Binder variants against a SUI1 domain-containing protein

The target is a SUI1 domain-containing protein from Verrucomicrobiota.

Target sequence: MNENPFDKLDPSSLPPGPPPKPVVPAAKAKPKLGKIILQYERAGRGGKEVTILKGLWLESQENRMREALLKEMKRALGTGGALEAREIVLQGDRRETAKAWLLKEGFTTNL

Starting minibinder: SLSFMEKLQIIMDAIEALKPYMKPKDFKKFKDKHKQLAEENPDLDPEELIKRMVKEVKEYIEEERKKNQ

Predicted complex (target, then binder):
Amino acid sequence: MNENPFDKLDPSSLPPGPPPKPVVPAAKAKPKLGKIILQYERAGRGGKEVTILKGLWLESQENRMREALLKEMKRALGTGGALEAREIVLQGDRRETAKAWLLKEGFTTNL
Amino acid sequence: SLSFMEKLQIIMDAIEALKPYMKPKDFKKFKDKHKQLAEENPDLDPEELIKRMVKEVKEYIEEERKKNQ
Repeated sequence: MNENPFDKLDPSSLPPGPPPKPVVPAAKAKPKLGKIILQYERAGRGGKEVTILKGLWLESQENRMREALLKEMKRALGTGGALEAREIVLQGDRRETAKAWLLKEGFTTNL
Repeated sequence: SLSFMEKLQIIMDAIEALKPYMKPKDFKKFKDKHKQLAEENPDLDPEELIKRMVKEVKEYIEEERKKNQ
């Protein structure tokens, strides 16, 4: 090894060789999103109808991803909504319109 | 064509794949920056953004190596 010693100031601390350049997943045609469980509720909310989005995919996301989905659904469906814990709550009975939109976006649903 | 949520998922997966190349504090800033960019620009081509991110990380790696000289 006839290398410049300043290039290897602490060879014992060098990580095992990463690839020579950063590697990201290969381009894919479409990612697989997850399953969204749609649930209608009326009781327990002062008689107001709501549509709840929940499920493992939604629970596994960071809050920012849940907020992005909520924001886009509110815009696309023209309805009010909010995050409650790791679930999305839309005002009204939106099961059919939310299902259609979610399927078009690439999710699957229980309905 | 890709939906908004599909594009966002592609970008988020690429960001996470770049995590091992950066110190944690620098990765957090990098991740927050590119998440916001992707959310605010639904018309961005994910492949183009990924190319920009890879270039940025390559420059970061080179700058970190210079600090150890």

All structures and binding effects described here are computed predictions, not experimental measurements.

1. What does p.Ser3Asn, just before the binder's first helix, do? Result: Predicted affinity falls sharply, so the starting design remains the running best. Ser3 hydrogen-bonds to target Glu105, including its backbone, whereas the variant cannot be placed reliably on the target. The longer amide may not reproduce the hydroxyl's bonding geometry.

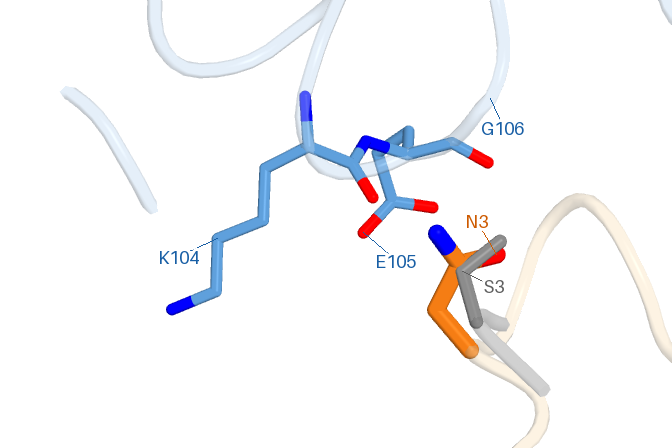
p.Ser3Asn is overlaid on the earlier pose near target Lys104, Glu105 and Gly106, with the old side chain gray, the new orange and the target's residues blue. Dashes in these pictures mark polar contacts in a single prediction; the description keeps to bonds found in a majority of the models.

2. How does p.Met12Asp in helix 1 fare? Result: Computed binding goes up greatly, and this becomes the running best. Both side chains rest against target Met65. Elsewhere, binder Asp32 gains a salt bridge to target Arg64, while binder Lys35 loses one to target Glu62. An acid may suit the surroundings of Arg64, although position 12's own contacts do not explain the gain.

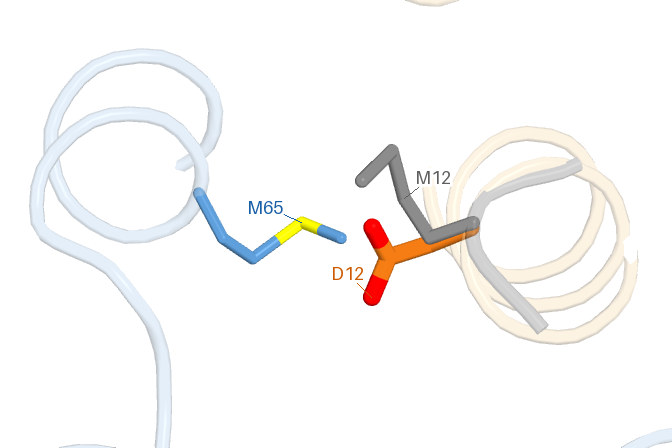
p.Met12Asp is shown beside target Met65.

3. What follows from p.Glu6Gln in helix 1? Result: The change is predicted to be neutral and is not kept. Gln6 retains contact with target Pro31 and Leu33 and adds a hydrogen bond to the Pro31 backbone. Lost packing elsewhere, including binder Gln9 against that proline, may offset the bond.

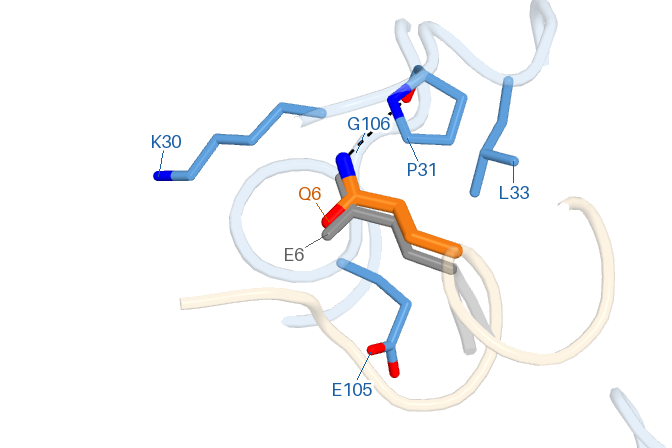
p.Glu6Gln appears with target Lys30, Pro31 and Leu33.

4. What is the effect of p.Glu39Leu in helix 2? Result: Predicted affinity holds about level, and the running best stands. Glu39's salt bridge to target Arg64 gives way to leucine packing against Arg64, Met65 and Ala68, and the binder shifts. Nonpolar contact seems able to compensate for the charge pair.

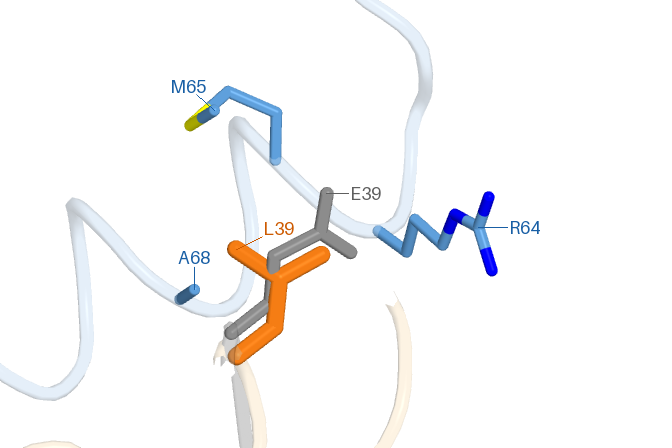
p.Glu39Leu is drawn in the new pose with target Arg64, Met65 and Ala68.

5. What happens with p.Leu18Ser in helix 1? Result: It is predicted to impair binding and is dropped. Leu18 lies against target Pro22 and Val24; serine makes no lasting contact, and binder Ala14 and Ala17 also lose Val24. A small polar group probably cannot hold this hydrophobic stretch of loop.

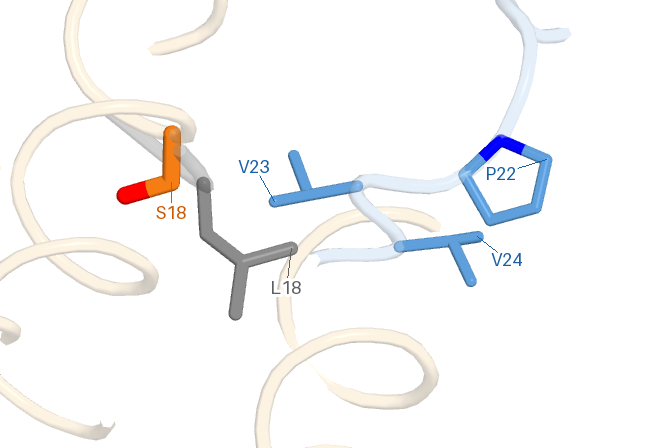
p.Leu18Ser is shown with target Pro22, Val23 and Val24.

6. How does p.Leu8Arg/p.Asp12Leu in helix 1 compare? Result: Computed binding goes down steeply, and neither change is kept. Arg8 still meets target Met65, as leucine does, but Leu12 loses that contact and the binder moves. Adding a positive charge while removing an acid may be unfavorable near target Arg64, though the two effects cannot be separated.

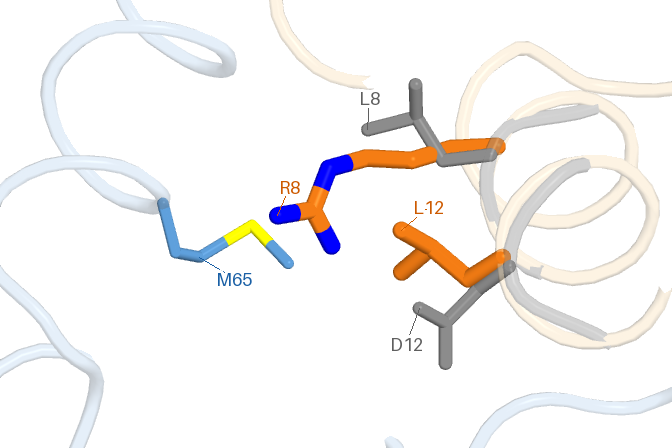
p.Leu8Arg/p.Asp12Leu is drawn in the new pose beside target Met65.

7. What does p.Glu47His in helix 3 do? Result: It is predicted to be strongly deleterious and is discarded. Glu47 touches target Ala27 and forms a salt bridge with target Lys28. Histidine has no consistent partner, and the binder docks differently, so the cost may reflect more than the missing bridge.

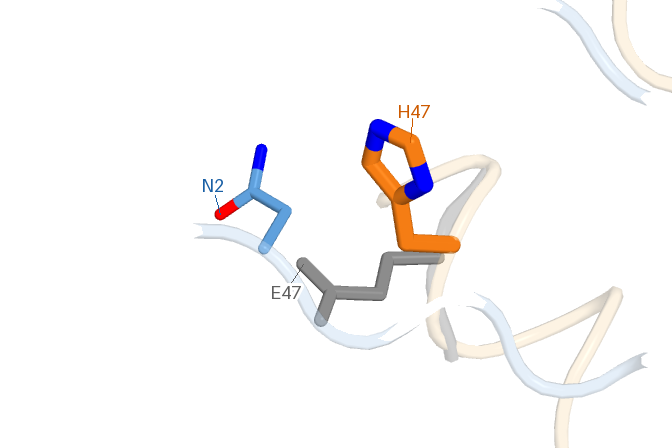
p.Glu47His appears in the new pose with target Asn2.

8. What about p.Glu47Met at the same position? Result: Predicted affinity falls far below that of the running best, which stays. Methionine contacts target Pro5 instead of Ala27 and Lys28. The binder shifts, and its Ser3 loses the hydrogen bond to the backbone of target Glu105. A sizeable uncharged residue here may encourage a poorer placement.

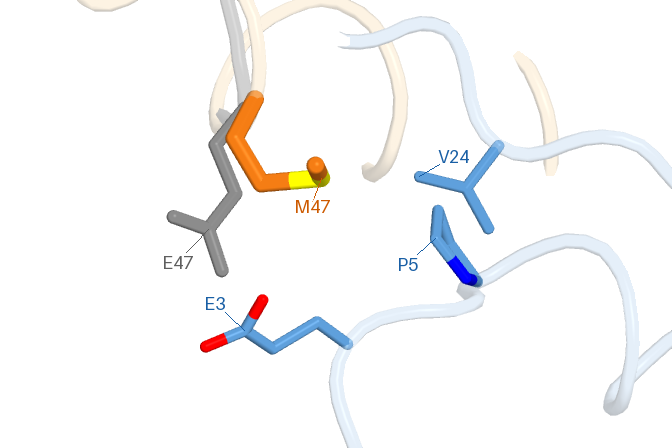
p.Glu47Met is drawn in the new pose with target Glu3, Pro5 and Val24.

9. How does p.Gln36Lys/p.Glu39Lys in helix 2 fare? Result: Computed binding goes down, and the pair is set aside. Position 36 loses a glancing contact with target Arg64, while position 39 gives up its salt bridge to that arginine and only grazes target Ala68. Repulsion from Arg64 is plausible, since losing the bridge with leucine is tolerated.

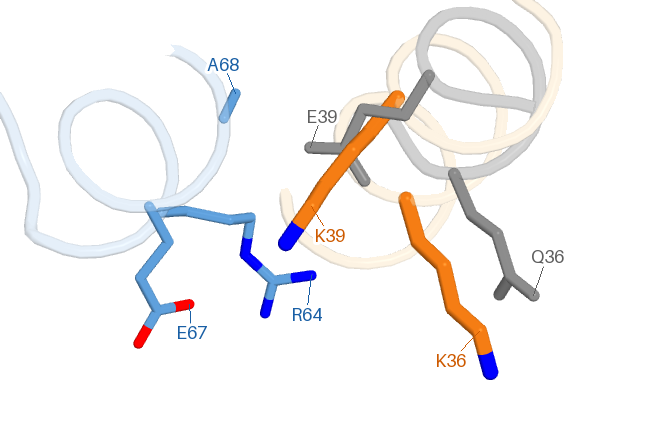
p.Gln36Lys/p.Glu39Lys is shown with target Arg64, Glu67 and Ala68.

10. What comes of p.Phe4Gln/p.Gln36Glu, in helices 1 and 2? Result: The pair is predicted to impair binding severely and is rejected. In the running best, Phe4 rests on target Glu72 and its backbone bonds to target Glu105, while Gln36 brushes target Arg64. The variant has no dependable docking position. Losing the aromatic ring is a likely cause, but neither change is tested alone.

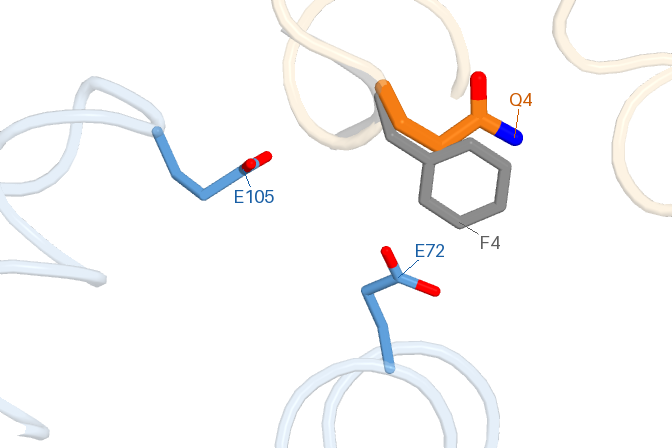
p.Phe4Gln is overlaid on the earlier pose near target Glu72 and Glu105.

11. What is the effect of p.Gln9Ile/p.Lys31Trp, in helices 1 and 2? Result: Predicted affinity falls, leaving the running best unchanged. Ile9 packs against target Pro31, Leu33, Trp57 and Met65 but cannot make glutamine's hydrogen bond to Trp57. Trp31 exchanges a salt bridge with target Glu62 for contact with target Arg64. The added packing apparently fails to repay these polar losses and reduced contact with target Val24.

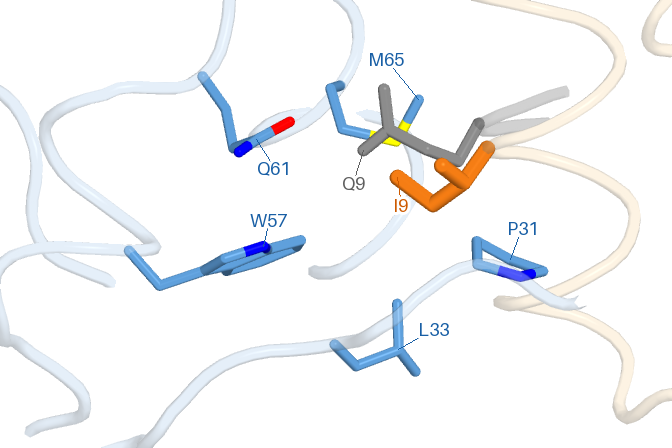
p.Gln9Ile appears among target Pro31, Leu33, Trp57, Gln61 and Met65.

12. What happens with p.Lys35Phe in helix 2? Result: It is predicted to be beneficial and joins Asp12 in the running best. Lysine lies against target Arg64 alone, whereas phenylalanine also reaches Met65 and Ala68. Covering this largely nonpolar patch of target helix seems to outweigh some lost packing on target Pro22 and Val24.

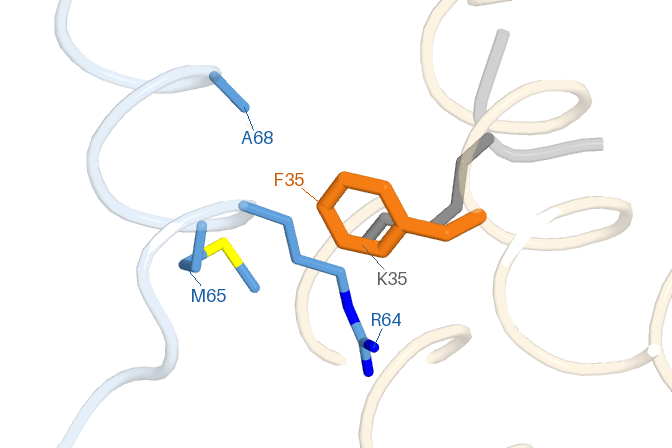
p.Lys35Phe is shown with target Arg64, Met65 and Ala68.

13. How does p.Glu16Gln/p.Phe35Tyr, in helices 1 and 2, compare? Result: Computed binding is about the same, and the pair is not adopted. Gln16 replaces a like-charge approach to target Glu62 with a hydrogen bond but forfeits a salt bridge to target Arg64. Tyr35 keeps Arg64 while losing target Met65 and Ala68. Gains and losses may cancel.

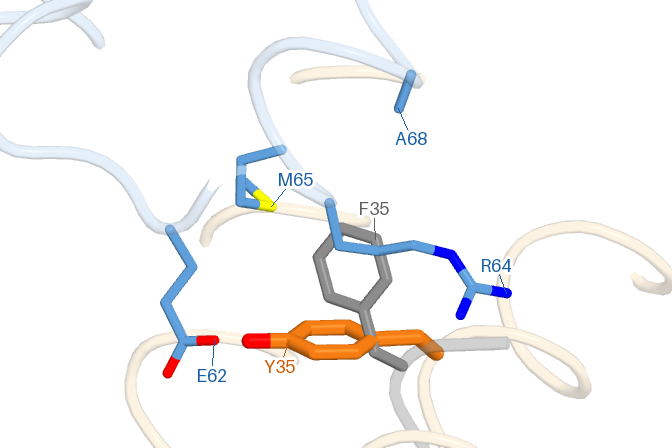
p.Phe35Tyr appears with target Glu62, Arg64, Met65 and Ala68.

14. What does p.Glu47Ala in helix 3 do? Result: It is predicted to be neutral, and Glu47 stays. In this running best the glutamate has no persistent target contact, and alanine merely brushes target Ala27. There may be little to lose now; the contrast with histidine and methionine could reflect either alanine's small size or the altered background.

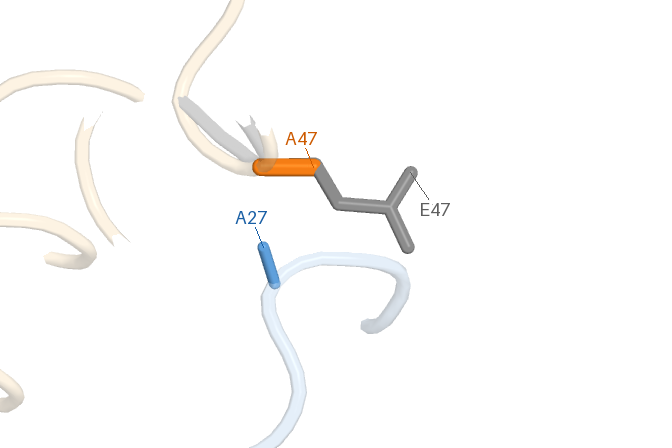
p.Glu47Ala is drawn in the new pose beside target Ala27.

15. What follows from p.Asp12Pro in helix 1? Result: Predicted affinity falls sharply, so Asp12 is retained. The aspartate now forms a salt bridge with target Arg64 and packs against target Met65; proline keeps only a faint touch on Met65. Lacking a backbone amide hydrogen, it may also distort the helix.

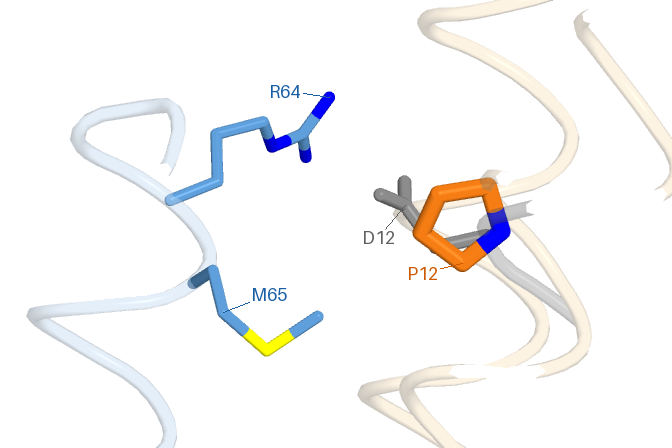
p.Asp12Pro is shown with target Arg64 and Met65.

16. How does p.Lys31Ser/p.Pro42Arg, in helix 2 and the following loop, fare? Result: Predicted affinity rises, and both changes enter the running best. Ser31 gives up a salt bridge to target Glu62 but removes a positive charge beside target Arg64. Unlike proline, Arg42 engages the target, pairing with its Glu72 despite the nearby Arg75. Either change, or both, could account for the gain.

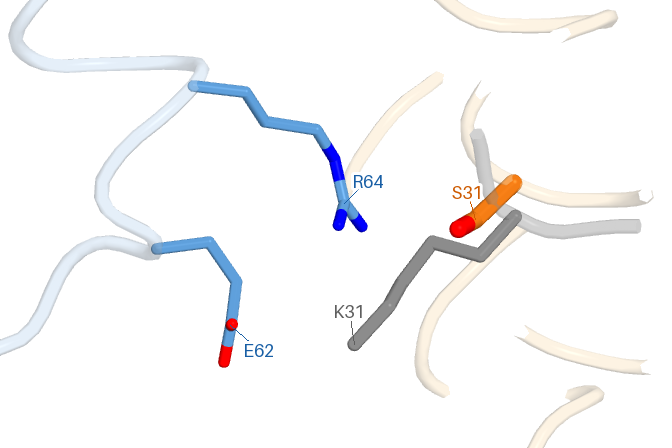
p.Lys31Ser appears with target Glu62 and Arg64.

17. What comes of p.Glu6Asp/p.Tyr21Phe in helix 1? Result: Computed binding hardly moves, and the running best stands. Asp6 gains a salt bridge to target Lys30 but loses target Leu33. Phe21 lacks tyrosine's hydrogen bond to the backbone of target Lys21 but adds packing on target Pro20. Each looks like an even exchange.

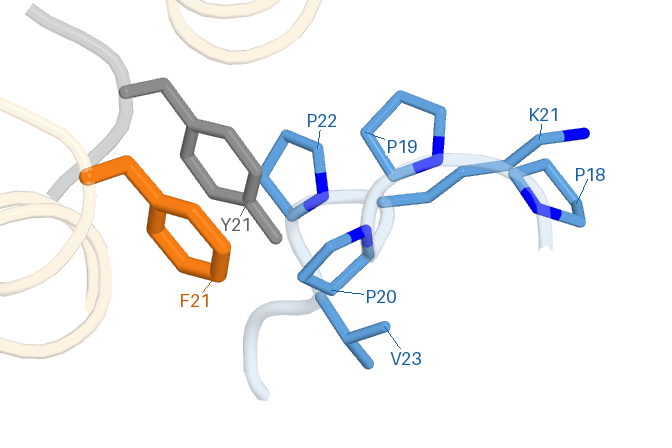
p.Tyr21Phe is shown along target residues Pro18 to Val23.

18. What is the effect of p.Leu8Ile/p.Ile50Tyr, in helices 1 and 3? Result: The pair is predicted to be deleterious and is dropped. Position 8 still contacts target Met65, while position 50 moves from target Ala27 to Pro22. The binder shifts, and its Gln9 loses hydrogen bonds to target Trp57 and Gln61. Tyrosine's bulk or isoleucine's branching could be responsible.

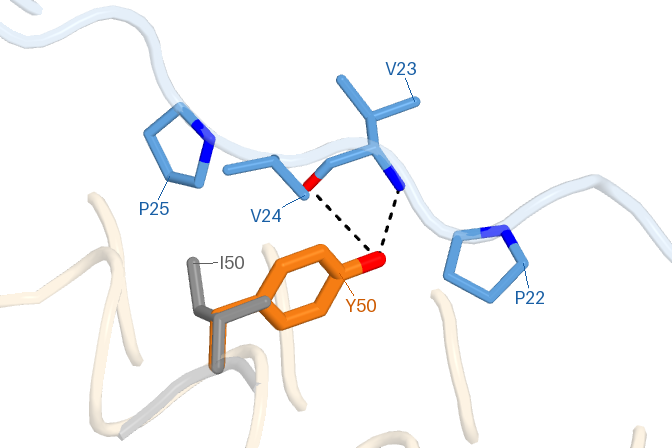
p.Ile50Tyr is drawn in the new pose with target Pro22, Val23, Val24 and Pro25.

19. What does p.Glu6Asp do alone? Result: It is predicted to be neutral and is not carried forward. The shorter acid again pairs with target Lys30 and keeps target Pro31 while losing Leu33, suggesting that the salt bridge roughly balances the reduced packing.

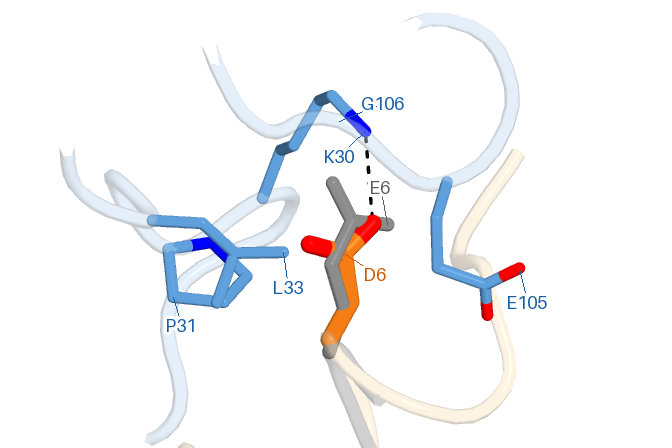
p.Glu6Asp appears with target Lys30, Pro31 and Leu33.

The overall best design carries p.Met12Asp/p.Lys31Ser/p.Lys35Phe/p.Pro42Arg. Its interface is modelled with confidence, and it is predicted to bind far better than the start.

Final sequence: SLSFMEKLQIIDDAIEALKPYMKPKDFKKFSDKHFQLAEENRDLDPEELIKRMVKEVKEYIEEERKKNQ

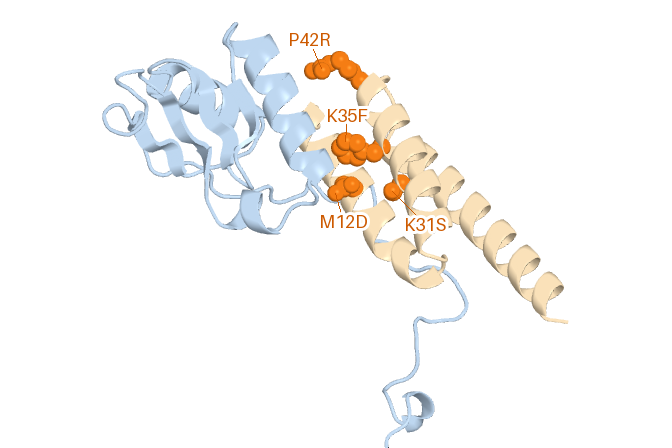
The whole final complex shows the target in pale blue, the binder in pale orange and the side chains that differ from the start as orange spheres.

Around target Arg64, Met65 and Ala68, the predictions favor aspartate at binder position 12, which gives the largest computed gain, and a hydrophobic ring at 35, with Leu8 also against Met65. They favor a small neutral residue at 31 together with an arginine at 42 that reaches target Glu72, though these are supported only as a pair.

The predictions also favor keeping binder Ser3 for its hydrogen bonds to target Glu105, and hydrophobic Leu18 against target Pro22 and Val24. Paired changes suggest, less firmly, keeping the binder's aromatic Phe4, hydrogen-bonding Gln9 and aliphatic Ile50. There is more freedom at position 6, which accepts glutamate, glutamine or aspartate, and at 39, which accepts leucine.

They disfavor added positive charge near target Arg64, proline at binder position 12, and histidine or methionine at 47. An extra hydrogen bond or salt bridge need not raise predicted affinity when packing is lost in exchange.